# Tuning a nanobody against aspartyl-tRNA amidotransferase

The target is aspartyl-tRNA amidotransferase from Spirochaetota, possibly a single domain of it.

Target sequence: MGLMEQIQKDYIDARKKQDKPLTLALSMAISELKYEKIAKMRELEDADIFAYLQKTIKQKNEVILEFEKGGRQDLIDKEKFEIGLLKKYLPEMLSEDEVRAIALEVKAATGANSPSDIGKLMKEMMPRVKGKADGGMVKDIVTKILSE

Starting nanobody, numbered sequentially: QVQLVESGGGLVQAGGSLRLSCAASGRTDSTNAMGWFRQAPGKEREFVAAITWSDGITYYADSVKGRFTISRDNAKNTVYLQMNSLKPEDTAVYYCAASKFSRDYLEYEELYKYWGQGTQVTVSS

Co-folded model of the target and the binder:
């Protein structure tokens, strides 16, 4: 079952359960994905849906920062709920410990041993952490390892 | 950097019409929507209407639906608010604003980064 079909199934299930917050959030995601399909003039692949989810979560985090400045806790809570929902459809995120373990493996495999090797190590890290870890966190961990 | 200049405000009798314009300069690809807010004396600023640049999606506050129409001219980087059937309660300073956020966020003033100086609309009884 493709990701689009899973989202649509979850929407139908949410309607049957009369889960109004979930039904609304899923209907909005489906509407946005239909707009993406029209804009691309083709059916969406799972990669398109992943890109939409990552972009949308990034935007929602930026929105939360602005709502925090305005003291709008009700809107913050709504955005956080929707982020949690959207994350259901993305790969599980790697912990700092898991990213560190991967970085140590890559460091050993590449021979990287100094801060000047950060680009080399980051290049080899990308296939393993893309979509599963925050880029800033990955860079921080790599930087620490190369300074030890 | 986006700069917004409003025009078209003034004094009008109840039942009349005004058309506000908001010209954007320095608009970048990061600006996705423009909208109108208004502030009456002694009241909080409130959402009026907004439009997205690329696809022209509009959204209106309930208090102005059917009376106000927002439109855009992308070639001129300009947004218009046609205000018909004006009432004394429409009296306010009207502000144009621009946001990088899309259609799910058009009504929240906290998300508009760029603002004009405002134009006074006064509707007499």
């Amino acid at each position: 079952m493709g990701l689009m079909e899973q989202i649509q199934k979850d929407y139908i299930d949410a309607r049957k359960k009369q889960d109004k917050p979930l039904t609304l959030a899923l209907s909005m995601a489906i509407s946005e994905l239909k707009y993406e399909k029209i804009a691309k003039m083709r059916e969406l692949e799972d990669a398109d849906i992943f890109a939409y989810l990552q972009k949308t979560i990034k935007q929602k985090n930026e929105v939360i920062l602005e709502f925090e400045k305005g003291g709008r806790q009700d809107l913050i809570d709504k955005e956080k709920f929707e982020i949690g929902l959207l994350k259901k459809y993305l790969p599980e995120m790697l912990s700092e410990d898991e990213v560190r373990a991967i970085a140590l493996e890559v460091k050993a495999a590449t021979g990287a041993n100094s801060p000047s090797d950060i680009g080399k190590l980051m290049k080899e890290m990308m296939p393993r952490v893309k979509g599963k870890a925050d880029g800033g966190m990955v860079k921080d961990i790599v930087t620490k390892i190369l300074s030890e | 950097q986006v700069q917004l200049v409003e025009s078209g405000g003034g004094l009008v009798q109840a039942g009349g019409s005004l058309r506000l314009s908001c010209a954007a300069s320095g608009r970048t690809d990061s600006t996705n929507a423009m909208g109108w807010f208004r502030q009456a004396p002694g009241k909080e600023r409130e959402f009026v209407a907004a439009i997205t640049w690329s696809d022209g999606i509009t959204y209106y506050a309930d208090s102005v639906k059917g009376r106000f129409t927002i439109s855009r001219d992308n070639a001129k980087n300009t947004v218009y608010l046609q205000m018909n059937s004006l009432k004394p309660e429409d009296t306010a300073v009207y502000y144009c604003a621009a946001s990088k956020f899309s259609r799910d966020y058009l009504e929240y003033e906290e998300l508009y980064k760029y603002w004009g100086q405002g134009t006074q609309v006064t509707v007499s009884s």

All structures and binding outcomes here are computed predictions, not measurements.

## 1. S54P and F101W

Q: The binder's Phe101, in CDR3, rests against the target's helical Gln59, Glu62 and Val63, while Ser54 in CDR2 makes no stable contact. If we make S54P and F101W, do we lose affinity?

A: Yes, predicted affinity falls, so the starting design remains the incumbent. Trp101 touches the same residues and Pro54 touches none, leaving the drop unexplained by contacts.

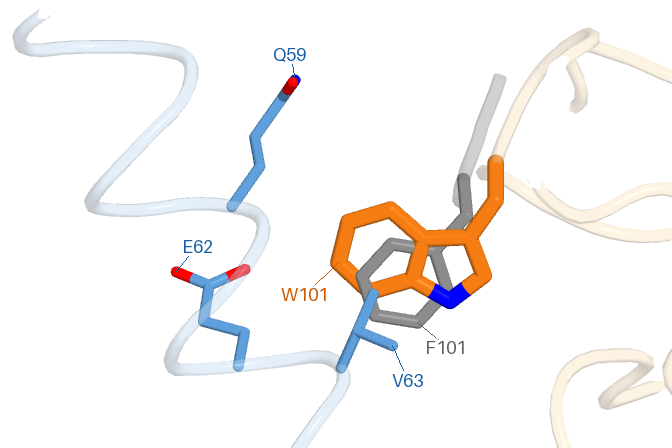
F101W beside target Gln59, Glu62 and Val63, with the old side chain gray, the new one orange and target residues blue. Throughout, dashed lines are the polar contacts of just the one model drawn; the description keeps to bonds found in a majority of the models.

## 2. F101M, R103Q and Y108T

Q: Along CDR3 from Phe101, Arg103 forms a salt bridge with target Glu32 and leans on Tyr35, while the binder's Tyr108 covers target Phe67 and Leu75. Would you expect F101M, R103Q and Y108T to help engagement?

A: No, they should hinder it greatly, and no reliable binding pose emerges. Removing aromatic rings and a charge together probably strips away too much support.

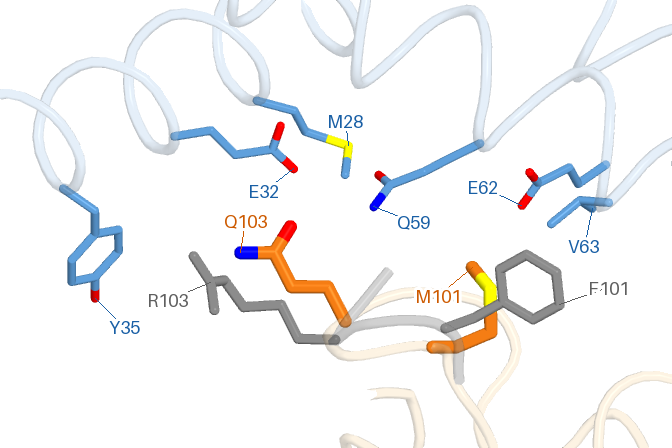
F101M and R103Q near target Glu32, Tyr35, Gln59, Glu62 and Val63.

## 3. D55S and L111I

Q: Leu111 in CDR3 lies against target Val63, Glu66 and Phe67; Asp55 in CDR2 has no lasting partner. Do D55S and L111I leave affinity intact?

A: No, predicted affinity drops. Ile111 reaches only Phe67, which the binder's Tyr105 now also touches, and its Phe101 loses target Gln59. These shifts do not establish which mutation is responsible.

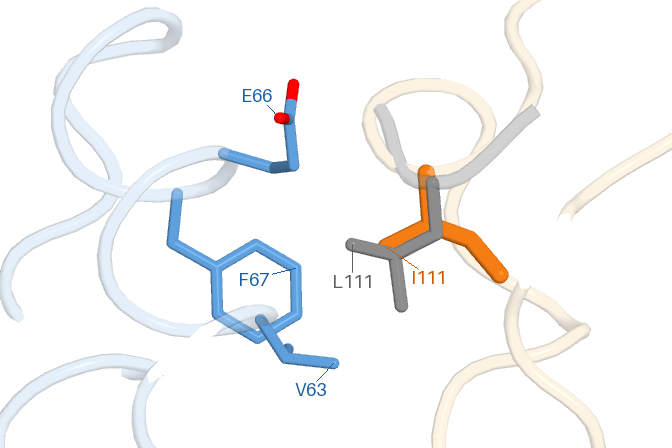
L111I beside target Val63, Glu66 and Phe67.

## 4. R103M and L111M

Q: Methionine replaces both the binder's Arg103, on target Glu32 and Tyr35, and its Leu111, on the patch around target Phe67. Up, down or flat: how does this variant affect binding?

A: Sharply down in the prediction, with no trustworthy pose. Flexible, uncharged methionine may be a poor substitute for arginine, though either mutation could be at fault.

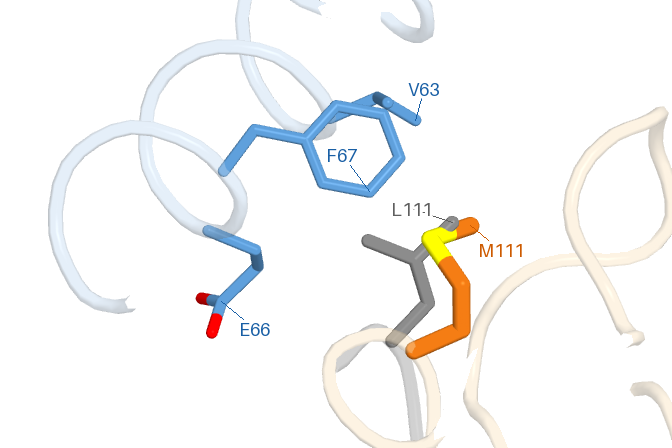
L111M near target Val63, Glu66 and Phe67.

## 5. D104N, E107Q and L111V

Q: In CDR3, Asp104 touches target Met28 and sits near the similarly negative Glu32. The binder's Glu107 has no stable contact, and its Leu111 meets target Val63, Glu66 and Phe67. What do D104N, E107Q and L111V do to affinity?

A: Predicted affinity increases, making this variant the incumbent. Asn104 keeps Met28 and hydrogen-bonds to Glu32, while Val111 touches only Phe67. The binder's Phe101 and Glu110 gain packing against target Glu66 and Arg72 respectively, but its Lys100 loses a salt bridge to target Glu62. Relief of charge repulsion plausibly outweighs the losses, although D104N is not tested alone.

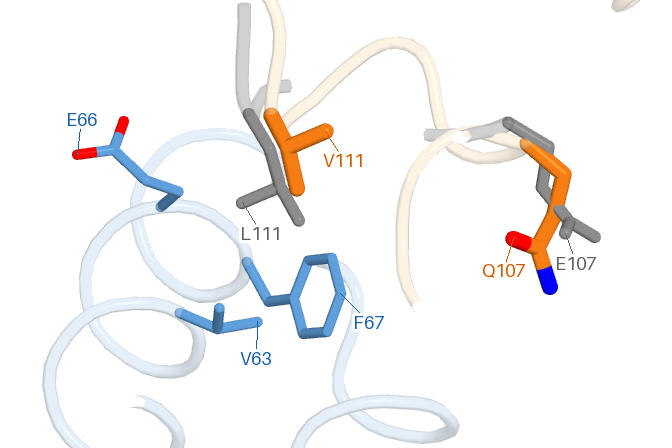
L111V and E107Q with target Val63, Glu66 and Phe67.

## 6. I57Y, Y105H and Y108L

Q: Tyr105 in CDR3 hydrogen-bonds to target Lys60 and Glu79 and presses against Val63. The binder's Tyr108 covers target Phe67 and Leu75, and Ile57 in CDR2 grazes target Tyr35. If we make I57Y, Y105H and Y108L, do we lose affinity?

A: Yes, predicted affinity falls steeply, and the binder cannot be placed reliably. Histidine and leucine may lack the reach of the tyrosines they replace.

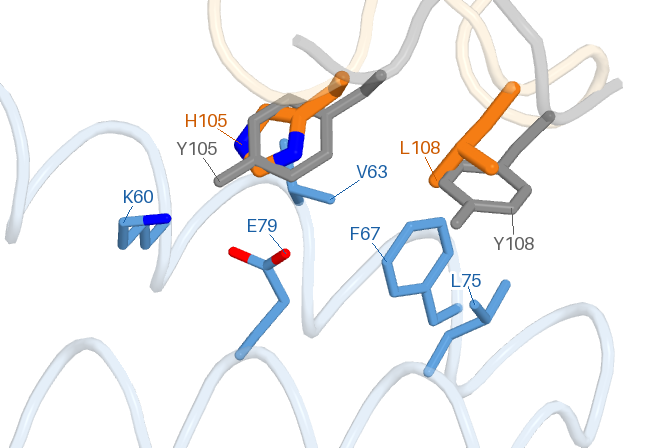
Y105H and Y108L among target Lys60, Val63, Phe67, Leu75 and Glu79.

## 7. T58A, S99T and E109R

Q: Thr58 in CDR2 and Ser99 and Glu109 in CDR3 all lack persistent target contacts. Would you expect T58A, S99T and E109R to help engagement?

A: Yes, they are predicted to help, and this becomes the incumbent. The new residues make no stable contacts either, but the binder's Lys100 regains its salt bridge with target Glu62. The benefit may be indirect, through loop shape or a more positive charge facing a glutamate-rich surface.

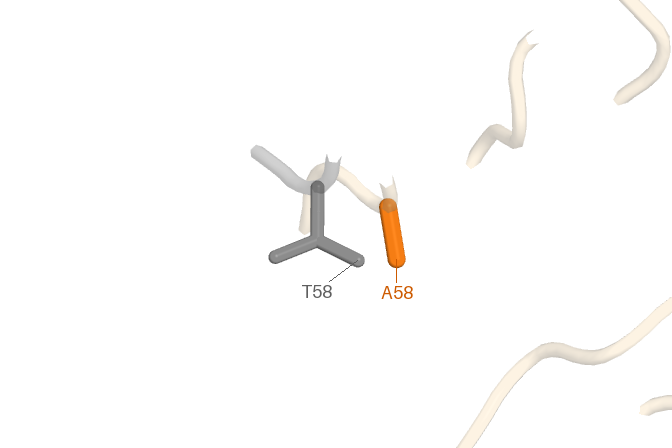
T58A, with no target residue close enough to draw.

## 8. T52I and N104L

Q: In the incumbent, Asn104 rests on target Met28, while Thr52 in CDR2 has no regular partner. Do T52I and N104L leave affinity intact?

A: Predicted affinity actually increases, and both mutations join the incumbent. Leu104 lies against target Glu32, Ile52 makes no stable contact, and the binder's Ser102 gains a backbone hydrogen bond to target Gln59. Leucine may settle the loop by fitting against glutamate's nonpolar stem, though T52I could contribute.

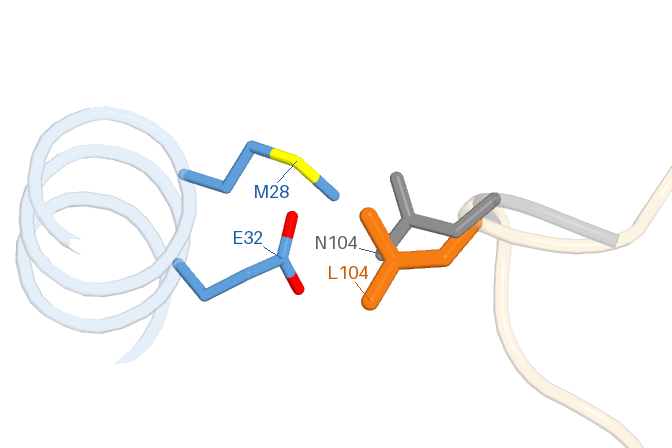
N104L beside target Met28 and Glu32.

## 9. S102D, Y105M and Y108W

Q: The binder's Ser102 hydrogen-bonds to target Gln59, its Tyr105 to target Lys60 and Glu79, and its Tyr108 covers target Phe67 and Leu75. Up, down or flat: how do S102D, Y105M and Y108W affect binding?

A: Far down in the prediction, without a dependable pose. Methionine cannot reproduce tyrosine's hydrogen bonds, and the added charge and bulk may compound the damage.

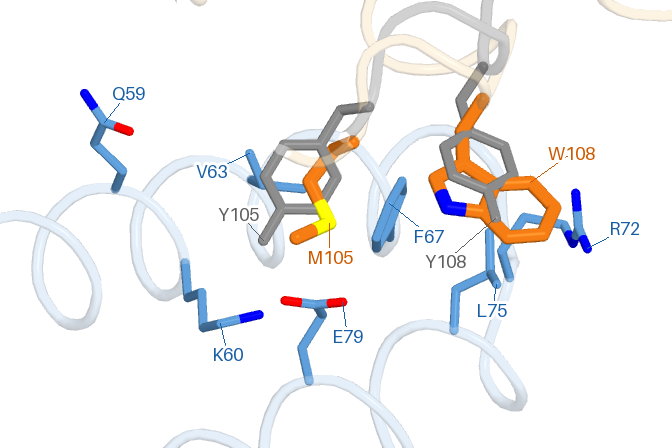
Y105M and Y108W near target Lys60, Val63, Phe67, Leu75 and Glu79.

## 10. S102E and L104N

Q: S102E replaces the serine bonded to target Gln59, and L104N restores asparagine where leucine meets target Glu32. How would you evaluate their effect on affinity?

A: Modelled affinity decreases. Glu102 holds no stable contact, although Asn104 touches target Met28 and hydrogen-bonds to Glu32, and the binder's Asp55 bonds to target Tyr35. These gains apparently cannot repay the loss of serine's bonds and leucine's packing.

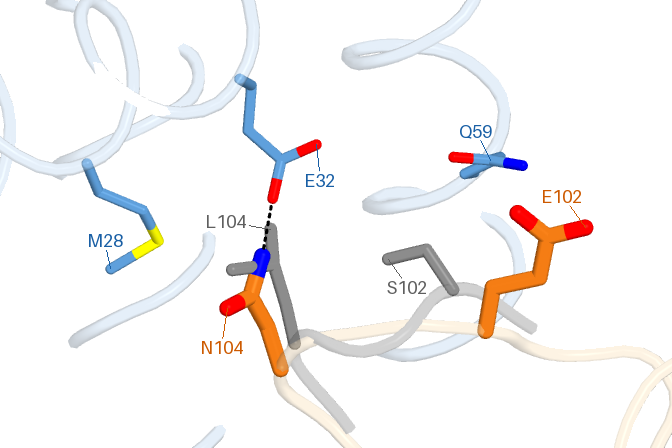
L104N and S102E with target Met28, Glu32 and Gln59.

## 11. Y59S, R103L and L104M

Q: The incumbent's Arg103 now leans only on target Tyr35, which Tyr59 in CDR2 also brushes, and its Leu104 meets target Glu32. If we make Y59S, R103L and L104M, do we lose affinity?

A: Yes, predicted affinity falls. Neither Ser59 nor Leu103 holds onto the target, and Met104 shifts to target Met28. Uncovering Tyr35 is a plausible cost, since leucine lacks arginine's reach.

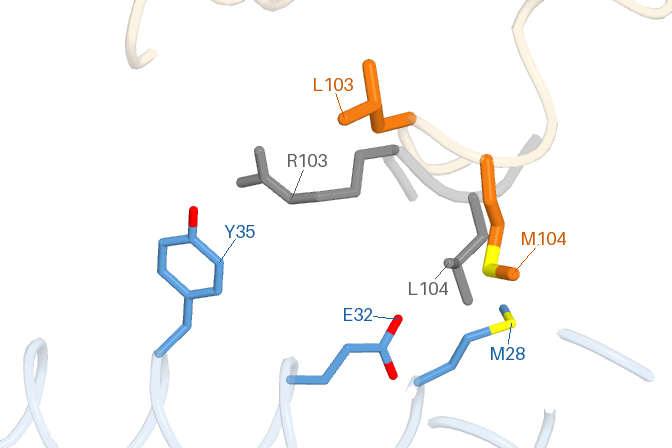
L104M and R103L near target Met28, Glu32 and Tyr35.

## 12. R103K and Y105T

Q: The binder's Arg103 rests on target Tyr35, while its Tyr105 spans target Gln59, Lys60, Val63 and Glu79. Would you expect R103K and Y105T to help engagement?

A: No, they are predicted to hinder it severely. Lys103 gains a salt bridge to target Glu32 and a hydrogen bond to Thr56, but Thr105 touches only target Val63 and Phe67. The binder's Ser102 also releases Gln59. Threonine seems too short to sustain tyrosine's polar network.

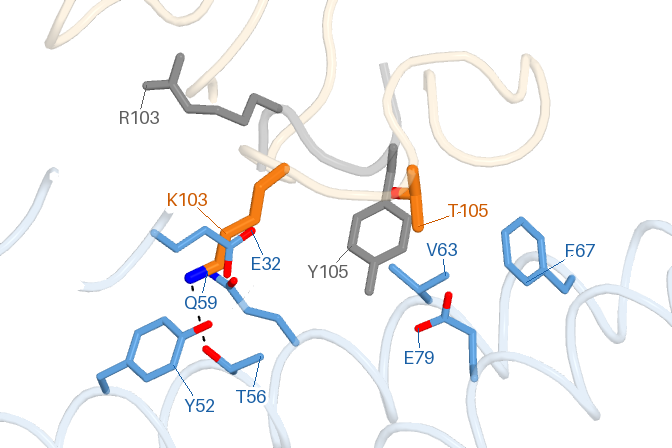
Y105T and R103K among target Glu32, Thr56, Val63, Phe67 and Glu79.

## 13. K100L and F101M

Q: The binder's Lys100 pairs with target Glu62, and its Phe101 lies across target Gln59, Glu62, Val63 and Glu66. Do K100L and F101M leave affinity intact?

A: No, computed affinity drops. Leu100 merely skims Gln59, and Met101 keeps only Gln59 and Val63. Losing the charge pair, the broad ring or both probably accounts for it.

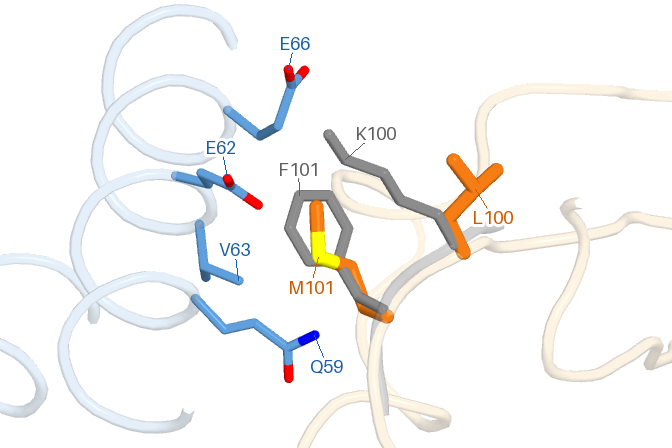
F101M and K100L beside target Gln59, Glu62, Val63 and Glu66.

## 14. R103K, Y105H and Y108F

Q: R103K keeps a positive charge at the position facing target Tyr35. Y105H and Y108F keep rings where tyrosines meet target Lys60 and Glu79, and Phe67 and Leu75, respectively. Does binding go up, down or stay flat?

A: Predicted binding goes far down. Phe108 preserves its packing and Lys103 pairs with target Glu32, but His105 bonds to Glu79 without Lys60. The binder's Phe101 and Ser102 lose target Gln59, and its Arg109 approaches the target's like-charged Arg72. Even conservative mutations may unseat this loop.

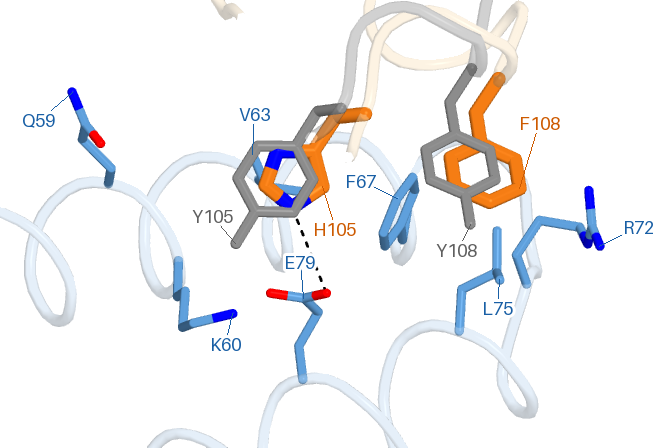
Y105H and Y108F with target Gln59, Lys60, Phe67, Arg72, Leu75 and Glu79.

## 15. S102W, Y105T and Y108R

Q: S102W enlarges the partner of target Gln59, Y105T shortens that of Lys60 and Glu79, and Y108R adds charge to that of Phe67 and Leu75. What is the effect on affinity?

A: Predicted affinity decreases greatly, and no credible pose appears. Crowding, lost hydrogen bonds and charge against a hydrophobic patch could each contribute.

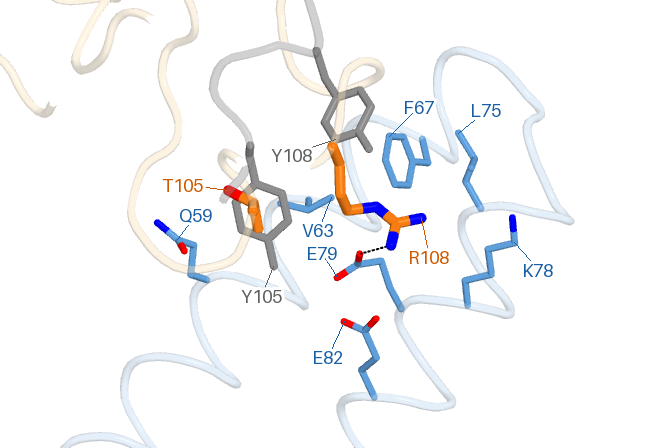
Y105T and Y108R near target Gln59, Val63, Phe67, Leu75 and Glu79.

## 16. Y59H, Y105F and V111Y

Q: The binder's Tyr59 brushes target Tyr35, its Tyr105 bonds to target Lys60 and Glu79, and its Val111 touches target Phe67. If we make Y59H, Y105F and V111Y, do we lose affinity?

A: Yes, predicted affinity plunges, and the pose is uncertain. Phenylalanine lacks tyrosine's hydrogen-bonding hydroxyl, and Tyr111 may be too bulky, but this variant cannot separate those explanations.

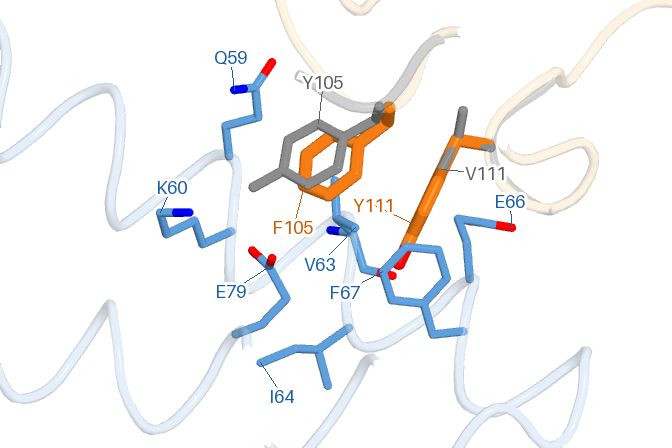
Y105F and V111Y laid onto the incumbent's pose, near target Lys60, Val63, Glu66, Phe67 and Glu79.

## What the predictions favor

Variant 8 is the best overall, carrying T52I, T58A, S99T, D104L, E107Q, E109R and L111V. It is predicted to bind far better than the starting design, with moderate confidence in its interface.

Final sequence: QVQLVESGGGLVQAGGSLRLSCAASGRTDSTNAMGWFRQAPGKEREFVAAIIWSDGIAYYADSVKGRFTISRDNAKNTVYLQMNSLKPEDTAVYYCAATKFSRLYLQYREVYKYWGQGTQVTVSS

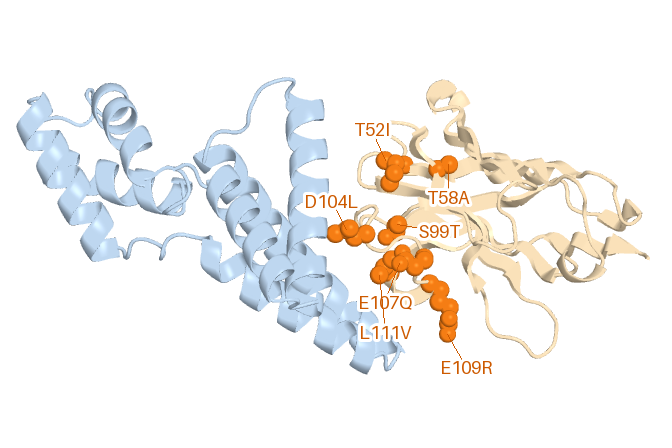
The final complex, with the target pale blue, the binder pale orange and side chains that differ from the start as orange spheres.

The predictions favor CDR3 lying across the target's helices, with Tyr105 linking target Lys60 and Glu79. Every variant replacing that tyrosine fares far worse. Because mutations always come in groups, however, this and every other single-position preference is an inference.

Around it, the favored binder keeps rings at Phe101, against the helix bearing target Val63, and at Tyr108, over target Phe67 and Leu75. Its small Ser102 bonds to target Gln59, its long Arg103 reaches target Tyr35, and its compact Val111 suffices beside target Phe67. Its Lys100 and Glu110 complement the charges of target Glu62 and Arg72.

Predicted gains accompany a neutral residue at binder position 104, preferably leucine, and a less acidic CDR3. Avoid placing negative charge beside target Glu32, enlarging the binder's Ser102, or trading away its contacting aromatic residues, even for close relatives.